Side-chain substitutions in a minibinder against a bacterial YCII-related protein

A lone tryptophan is the most distinctive residue of the site examined here, a largely helical surface of a bacterial YCII-related domain-containing protein that also takes in some strand and loop residues. The binder was a helical miniprotein of 63 residues. All structures and outcomes below were computed by structural modelling, and although plausible, none has been verified by measurement.

Target sequence: MYFSILIYGEDGAWEQLPPEEQQKVMEGHKALQKALGERGPFATAKLMGASAAVTLQPVTEGADALVLDGPFADTKERFLGFYGAEFEDLDEAIRFARFLSSAYARIEVRPVEWAGGVLAQEA

Starting binder sequence: MDELTEEELDQMQDQIMRYWFGLELDEELLREHYERVAEFVDEGSPRVVRIYRQLKQILEQLQ

This is the structural model for those sequences.
């Protein structure tokens, strides 16, 4: 079964972390990617800051979406990136997601209903 | 006797993580890592192939 591991954080929170805590976060990502890579293929991406985003508004029938500057969520926490990988169950997915645990980010683990496409350059 | 060690791959991954988190980079070291891992990609483990692709993507973005 495929799961998403979704990463959220507040604007500026990364830059405010002491270097020691930043190192722990990076080591967590390194360890997670090493462990996932030993099991098979996985997907991951880190998004650029929310200031690089635009939002397309919902449409009514026959209209083009309005394009607004910035992310759609008017909250402090921004979607920062994700992992996608196959796990036996939710408990296993949580165990792997714990590599990313920190005071810096909130981690949401959710099963994937269906998936397709590629993010990385193929071989 | 020439093969990539796990320690070498760990060092390459450290530089990849530094790039992704916006920390100061050694671009010359990234190029050396890319050239080193590229020697093994054809018969490389999944980890070797992934690190090769990640370094390639980073170097393309730096151009």
């Amino acid at each position: 079964m495929y799961f998403s591991i979704l990463i959220y954080g507040e604007d500026g929170a990364w830059e405010q972390l002491p270097p020691e805590e930043q190192q722990k976060v990076m080591e967590g990502h390194k360890a997670l990617q090493k462990a996932l890579g030993e099991r098979g293929p996985f997907a991951t991406a880190k998004l650029m800051g929310a200031s690089a985003a635009v939002t397309l508004q919902p449409v009514t029938e026959g209209a083009d979406a309005l394009v607004l500057d910035g992310p759609f969520a008017d909250t402090k926490e921004r979607f920062l990136g994700f992992y996608g990988a196959e796990f036996e169950d939710l408990d296993e997915a949580i165990r792997f997601a714990r590599f990313l645990s920190s005071a810096y980010a909130r981690i949401e683990v959710r099963p994937v209903e269906w998936a397709g496409g590629v993010l990385a350059q193929e071989a | 006797m020439d093969e990539l060690t796990e320690e070498e791959l760990d060092q390459m991954q450290d530089q990849i993580m530094r790039y992704w988190f916006g920390l100061e980079l050694d671009e010359e070291l990234l190029r050396e890592h890319y050239e080193r891992v590229a020697e093994f990609v054809d018969e490389g483990s999944p980890r070797v192939v992934r690190i090769y692709r990640q370094l390639k993507q980073i170097l393309e973005q730096l151009q």

Each step made one or more substitutions in the current lead, meaning the best design so far, which at first was the starting binder.

(1) F21S, in binder helix 1, decreased predicted affinity and was discarded. A large aromatic side chain gave way to a small polar one, which offers much less surface to bury. Neither design could be placed reliably on the target, however, so no particular contact accounted for the result.

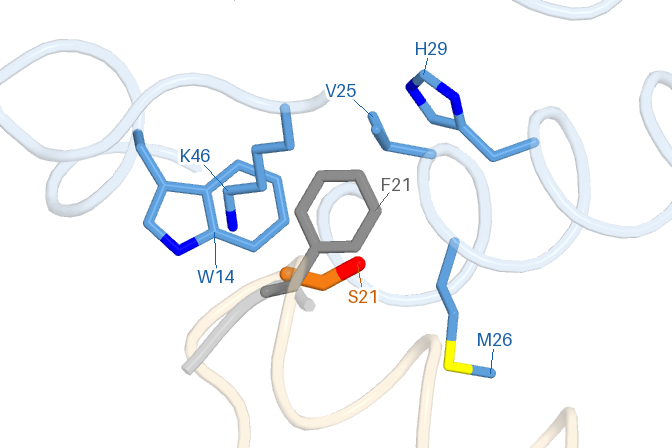
Binder substitution F21S, with the old side chain in gray, the new one in orange, and target Trp14, Val25, Met26 and His29 in blue. Only one of the repeated predictions is pictured each time, with dashes for its possible hydrogen bonds; some don't hold up in repeat predictions, and the text doesn't count them.

(2) W20M left predicted affinity essentially unchanged and was not kept. It exchanged a rigid indole in helix 1 for a flexible side chain that was still hydrophobic. The binding mode stayed uncertain.

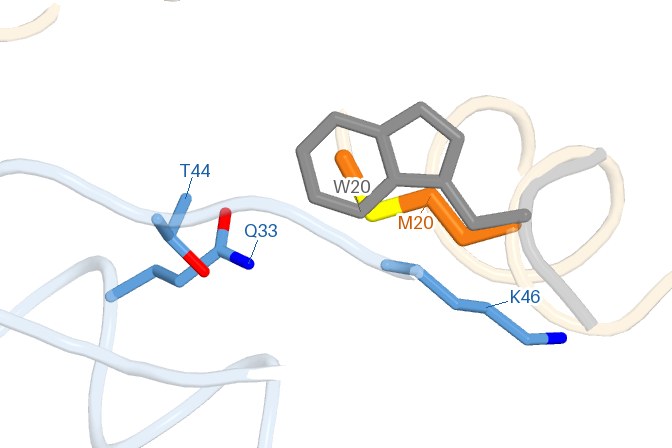
W20M, shown with target Gln33, Thr44 and Lys46.

(3) With D10R + R50G + E60D, predicted affinity decreased. The set reversed a charge in helix 1, while in helix 3 it introduced a glycine and shortened an acidic side chain. Glycine tends to destabilize helices, but there was no dependable complex to inspect and no single substitution could be blamed.

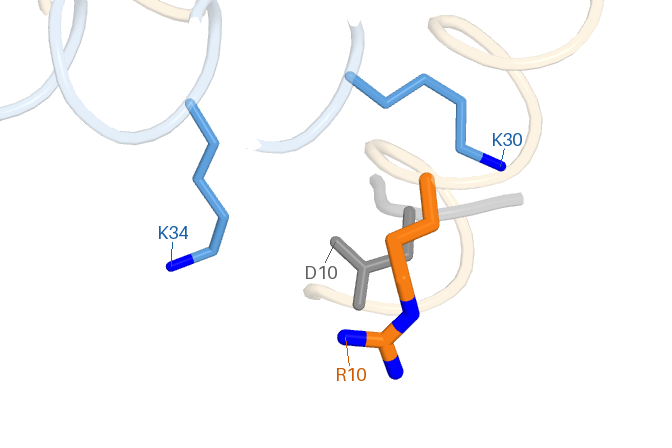
D10R, shown with target Lys30 and Lys34.

(4) D10M + F21Y + L23Y decreased predicted affinity. Helix 1 lost a negative charge and gained a phenolic hydroxyl, and a leucine in the following loop became aromatic. The binder still had no settled position, which left the cause open.

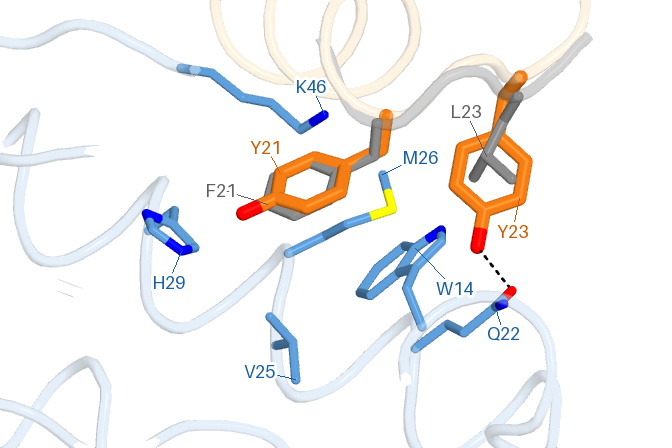
F21Y + L23Y, with target residues including Trp14, Gln22, Met26 and His29.

(5) Predicted affinity decreased after F21Y + L23Q + Q54N. Here the loop leucine became polar and an amide in helix 3 was shortened. Binder Tyr21 was common to this step and the previous one, but it was not tested alone, and no trustworthy contacts implicated it.

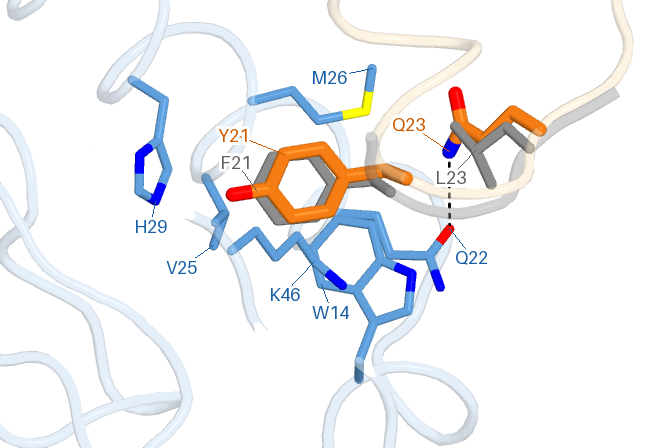
F21Y + L23Q, with target residues including Trp14, Val25, Met26 and His29.

(6) P46S made no appreciable difference to predicted affinity and was set aside. Serine replaced the rigid proline ring early in helix 3, without giving the binder a well-defined orientation on the target.

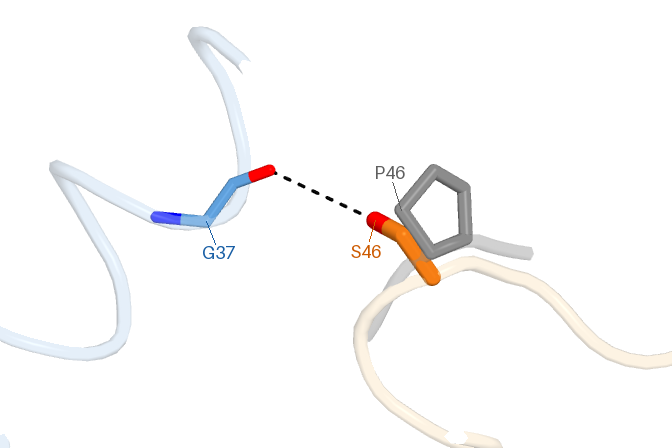
P46S, shown with target Gly37.

(7) D10F + F21L + L23Y brought a decrease in predicted affinity. Aromatic rings were added at binder positions 10 and 23 and one was removed at 21. The modelled complex was again too uncertain to suggest a reason.

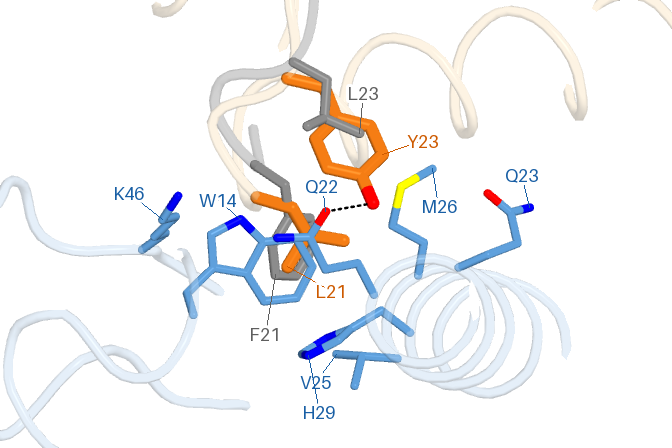
F21L + L23Y, with target residues including Trp14, Gln22, Gln23 and Met26.

(8) After E60G, predicted affinity stayed about the same. Removing an acidic side chain near the end of helix 3 did not resolve how the binder sat, and the starting sequence remained the current lead.

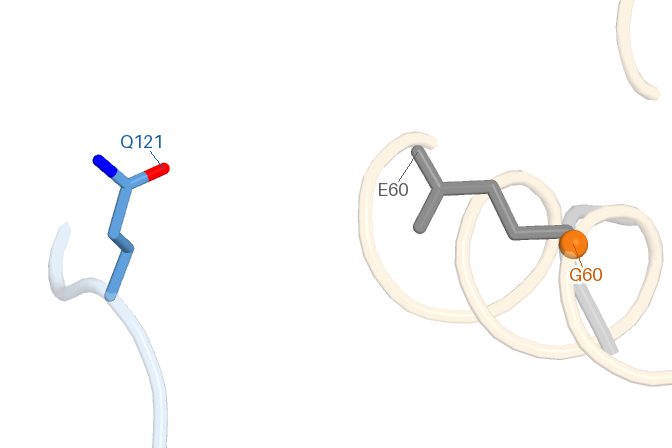
E60G, shown with target Gln121.

(9) R50M increased predicted affinity, and the variant became the current lead. The binder now adopted a well-defined position, with Met50 of helix 3 resting against target Phe42 and Thr44. An aromatic ring and a threonine methyl group offer a largely nonpolar surface, which probably suited methionine better than charged arginine.

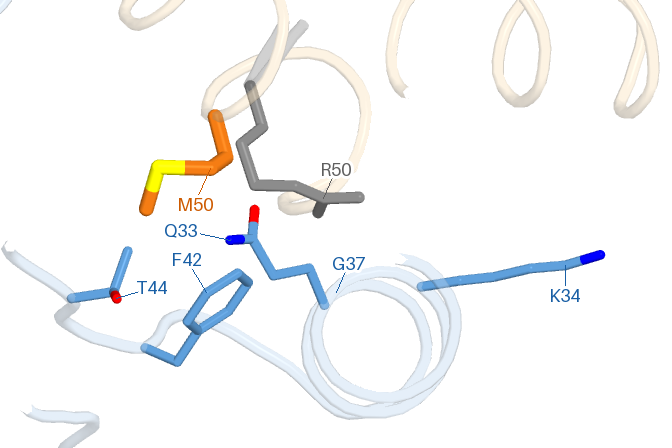
R50M, with target residues including Gln33, Phe42 and Thr44.

(10) F21V decreased predicted affinity sharply. In the current lead, binder Phe21 lay against target Trp14, Val25, Met26 and His29, and its backbone formed a hydrogen bond to Trp14. With valine, the binder could no longer be placed with confidence. This short, branched side chain was probably unable to span the patch, a reading that also fitted the result for serine in step 1.

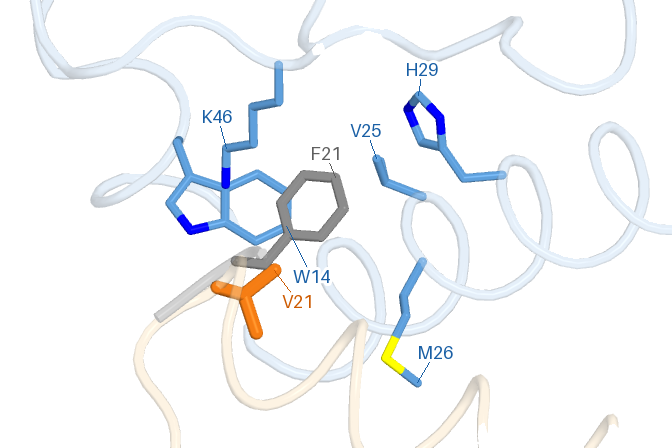
F21V, with target residues including Trp14, Val25, Met26 and His29.

(11) P46S, now made alongside binder Met50, increased predicted affinity and was carried forward. Proline had touched target Gly37, Gly40 and Pro41. Serine gave up Pro41 but stayed against the glycines and hydrogen-bonded to the backbone of Gly40. Elsewhere, binder Asp10 went from simple contact with target Lys30 to a salt bridge. Glycines leave the main chain accessible to a small hydroxyl side chain, and the contrast with step 6 suggested that this helped only once helix 3 was seated.

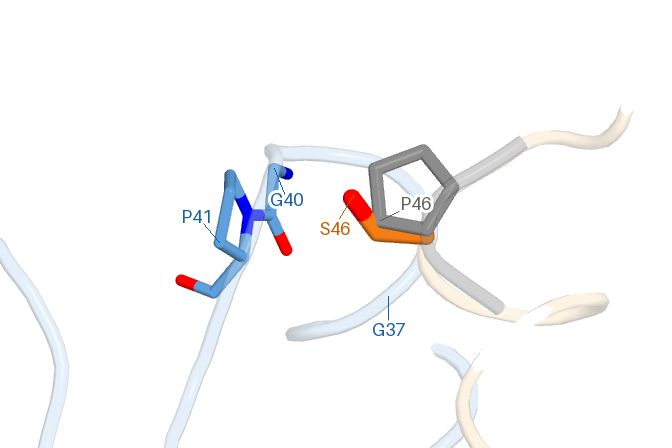
P46S, shown with target Gly37, Gly40 and Pro41.

(12) Predicted affinity decreased with Q13H. Gln13, in binder helix 1, had lain along target Lys30 and hydrogen-bonded to its backbone. Histidine still touched Lys30 but bonded to target Gln33 instead. Binder Asp10 switched its salt bridge from Lys30 to Lys34, and binder Ser46 lost its bond to Gly40. The bulkier ring may have shifted the interface enough to outweigh its new contacts.

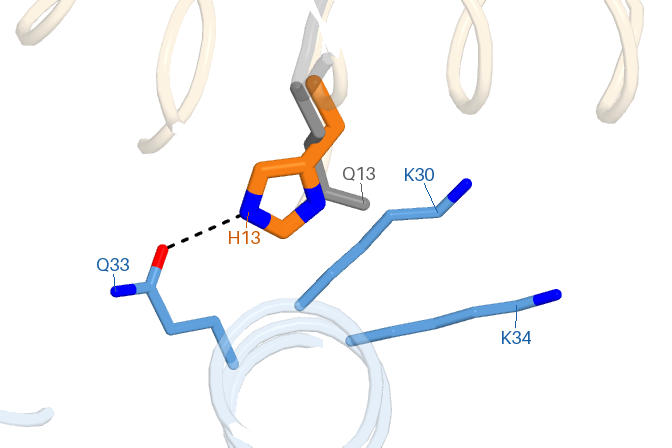
Q13H, shown with target Lys30, Gln33 and Lys34.

(13) F21L led to a decrease in predicted affinity. Leucine contacted target Trp14 and Met26, with a backbone hydrogen bond to Trp14, but did not reach Val25 or His29 as phenylalanine had. Binder Leu23 also lost contact with Met26, and binder Asp10 lost its salt bridge to Lys30. The penalty was milder than for valine, consistent with a patch that favored a broad hydrophobic side chain.

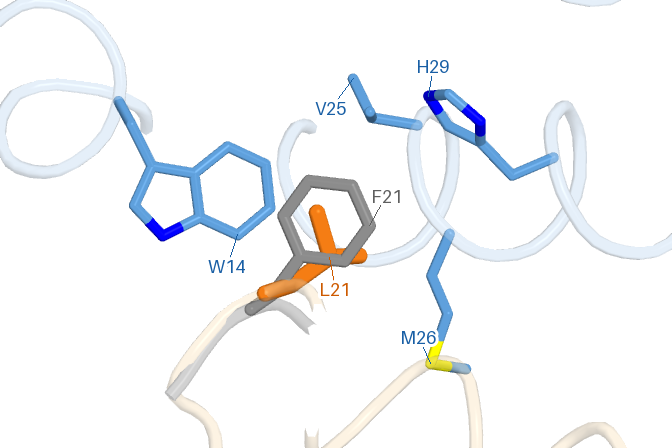
F21L, shown with target Trp14, Val25, Met26 and His29.

(14) R47Y + Q54S + E60R, all in helix 3, increased predicted affinity, and all were retained. Binder Arg47 had held a positive charge close to target Lys34. Tyrosine removed that charge, preserved the contacts with Lys34 and Gly37, including a main-chain hydrogen bond to the latter, and also reached Gln33. Binder Ser54 gave up the hydrogen bond that glutamine had made to Gln33, while binder Gln13 gained one, and Arg60 only grazed target Ala123. Among other shifts, binder Met50 traded contact with Thr44 for Gln33. Relief of repulsion at position 47 was a plausible cause, but the substitutions were not tested separately.

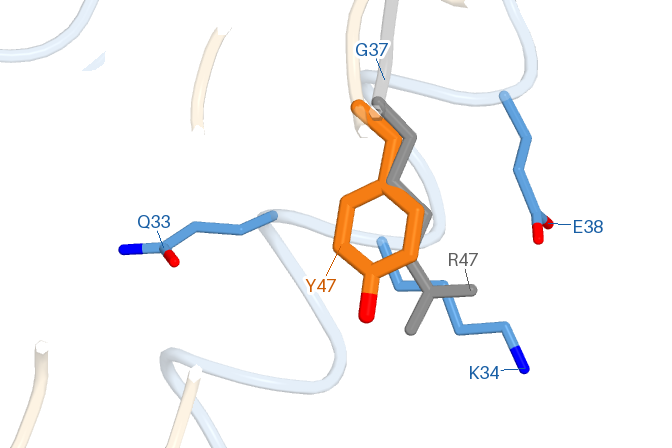
R47Y, shown with target Gln33, Lys34, Gly37 and Glu38.

(15) Q13E caused a large decrease in predicted affinity. Glutamate still lay against target Lys30 and Gln33, but the hydrogen bonds to the Lys30 backbone and to Gln33 were gone. Glutamate resembles glutamine in shape, yet its carboxylate cannot donate a hydrogen bond to a backbone carbonyl. Since histidine had also lost the backbone bond, the position appeared to need a precisely placed donor.

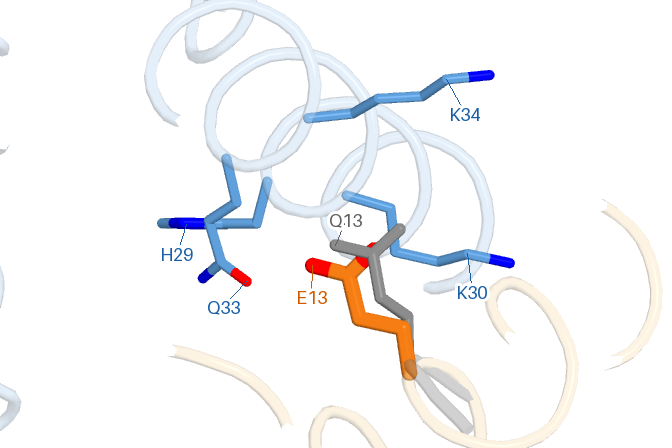
Q13E, shown with target His29, Lys30, Gln33 and Lys34.

(16) With M17K, predicted affinity decreased. Met17, in binder helix 1, had nestled among target Met26, His29 and Lys30. Lysine kept these neighbours and added a hydrogen bond to Gln33, but binder Gln13 lost its bond to the Lys30 backbone and binder Phe21 lost contact with His29. These losses, and a positive charge set beside a target lysine, probably cost more than the new bond returned.

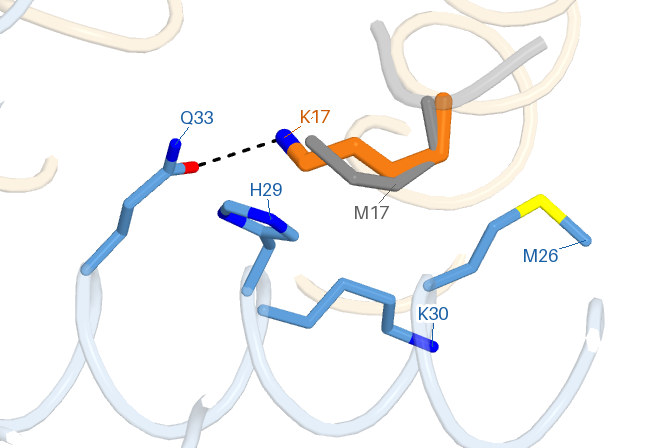
M17K, shown with target Met26, His29, Lys30 and Gln33.

(17) D14A decreased predicted affinity steeply. Asp14, in binder helix 1, had formed a salt bridge with target Lys30 despite lying near the acidic Glu27. Alanine hardly reached the lysine, and a salt bridge between binder Arg53 and target Glu122 also disappeared. The attraction to Lys30 seemed to matter much more than any repulsion from Glu27.

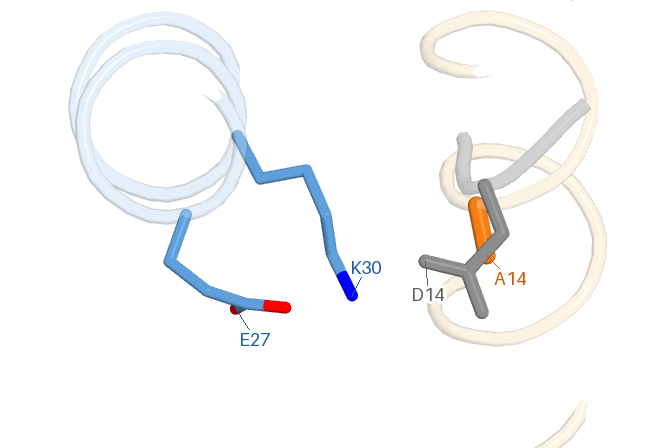
D14A, shown with target Glu27 and Lys30.

(18) Predicted affinity increased with M50F, which was kept. Methionine had contacted target Gln33 and Phe42, and phenylalanine held both while recovering Thr44. The broad, rigid ring probably covered this surface more fully, extending the preference for a nonpolar side chain seen in step 9.

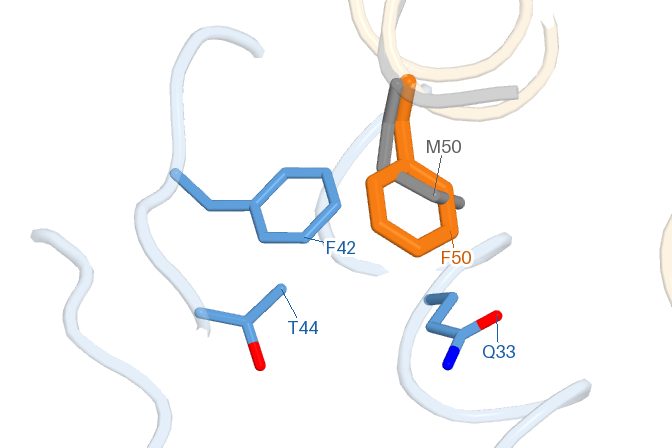
M50F, shown with target Gln33, Phe42 and Thr44.

The best design overall came from step 18 and differed from the start by P46S + R47Y + R50F + Q54S + E60R. Its predicted affinity was far higher than that of the starting binder, and its interface was modelled with confidence.

Final binder sequence: MDELTEEELDQMQDQIMRYWFGLELDEELLREHYERVAEFVDEGSSYVVFIYRSLKQILRQLQ

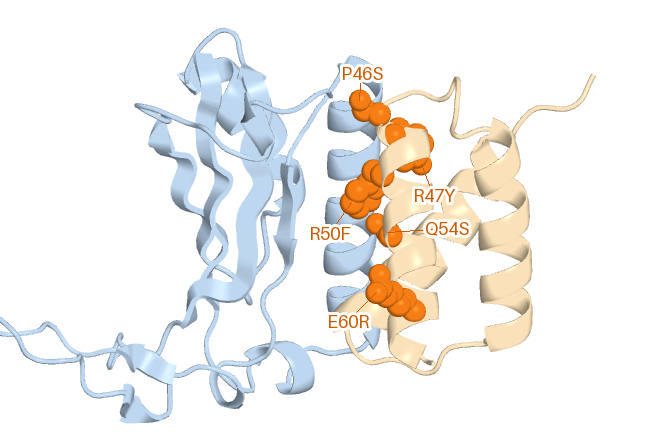
The whole final complex, with the target in pale blue, the binder in pale orange and the side chains that differ from the start as orange spheres.

Taken together, the predictions favored a binder that engaged this target through helices 1 and 3. In helix 1, they preferred phenylalanine at position 21 against target Trp14, Met26 and His29, with an uncharged, hydrophobic methionine beside it at 17. They also favored glutamine at 13, bonding to the target's Lys30 backbone and to Gln33, and an acidic side chain at 14 to pair with Lys30. Binder Glu6 and Asp10 added salt bridges to target Lys34 and Lys30, and binder Trp20 and Leu23 added packing, although the individual value of these contacts was not established.

In helix 3, the predictions favored a large nonpolar residue at position 50 against target Phe42 and Thr44, with phenylalanine the best of those tried. Once that site was occupied, serine suited position 46, next to the accessible backbone of target Gly40. Tyrosine fitted at 47 beside target Lys34, though its support came only from a combined step. The changes to avoid were a smaller side chain at 21, loss of the amide at 13 or the carboxylate at 14, and positive charge at 17, at 50 and possibly at 47.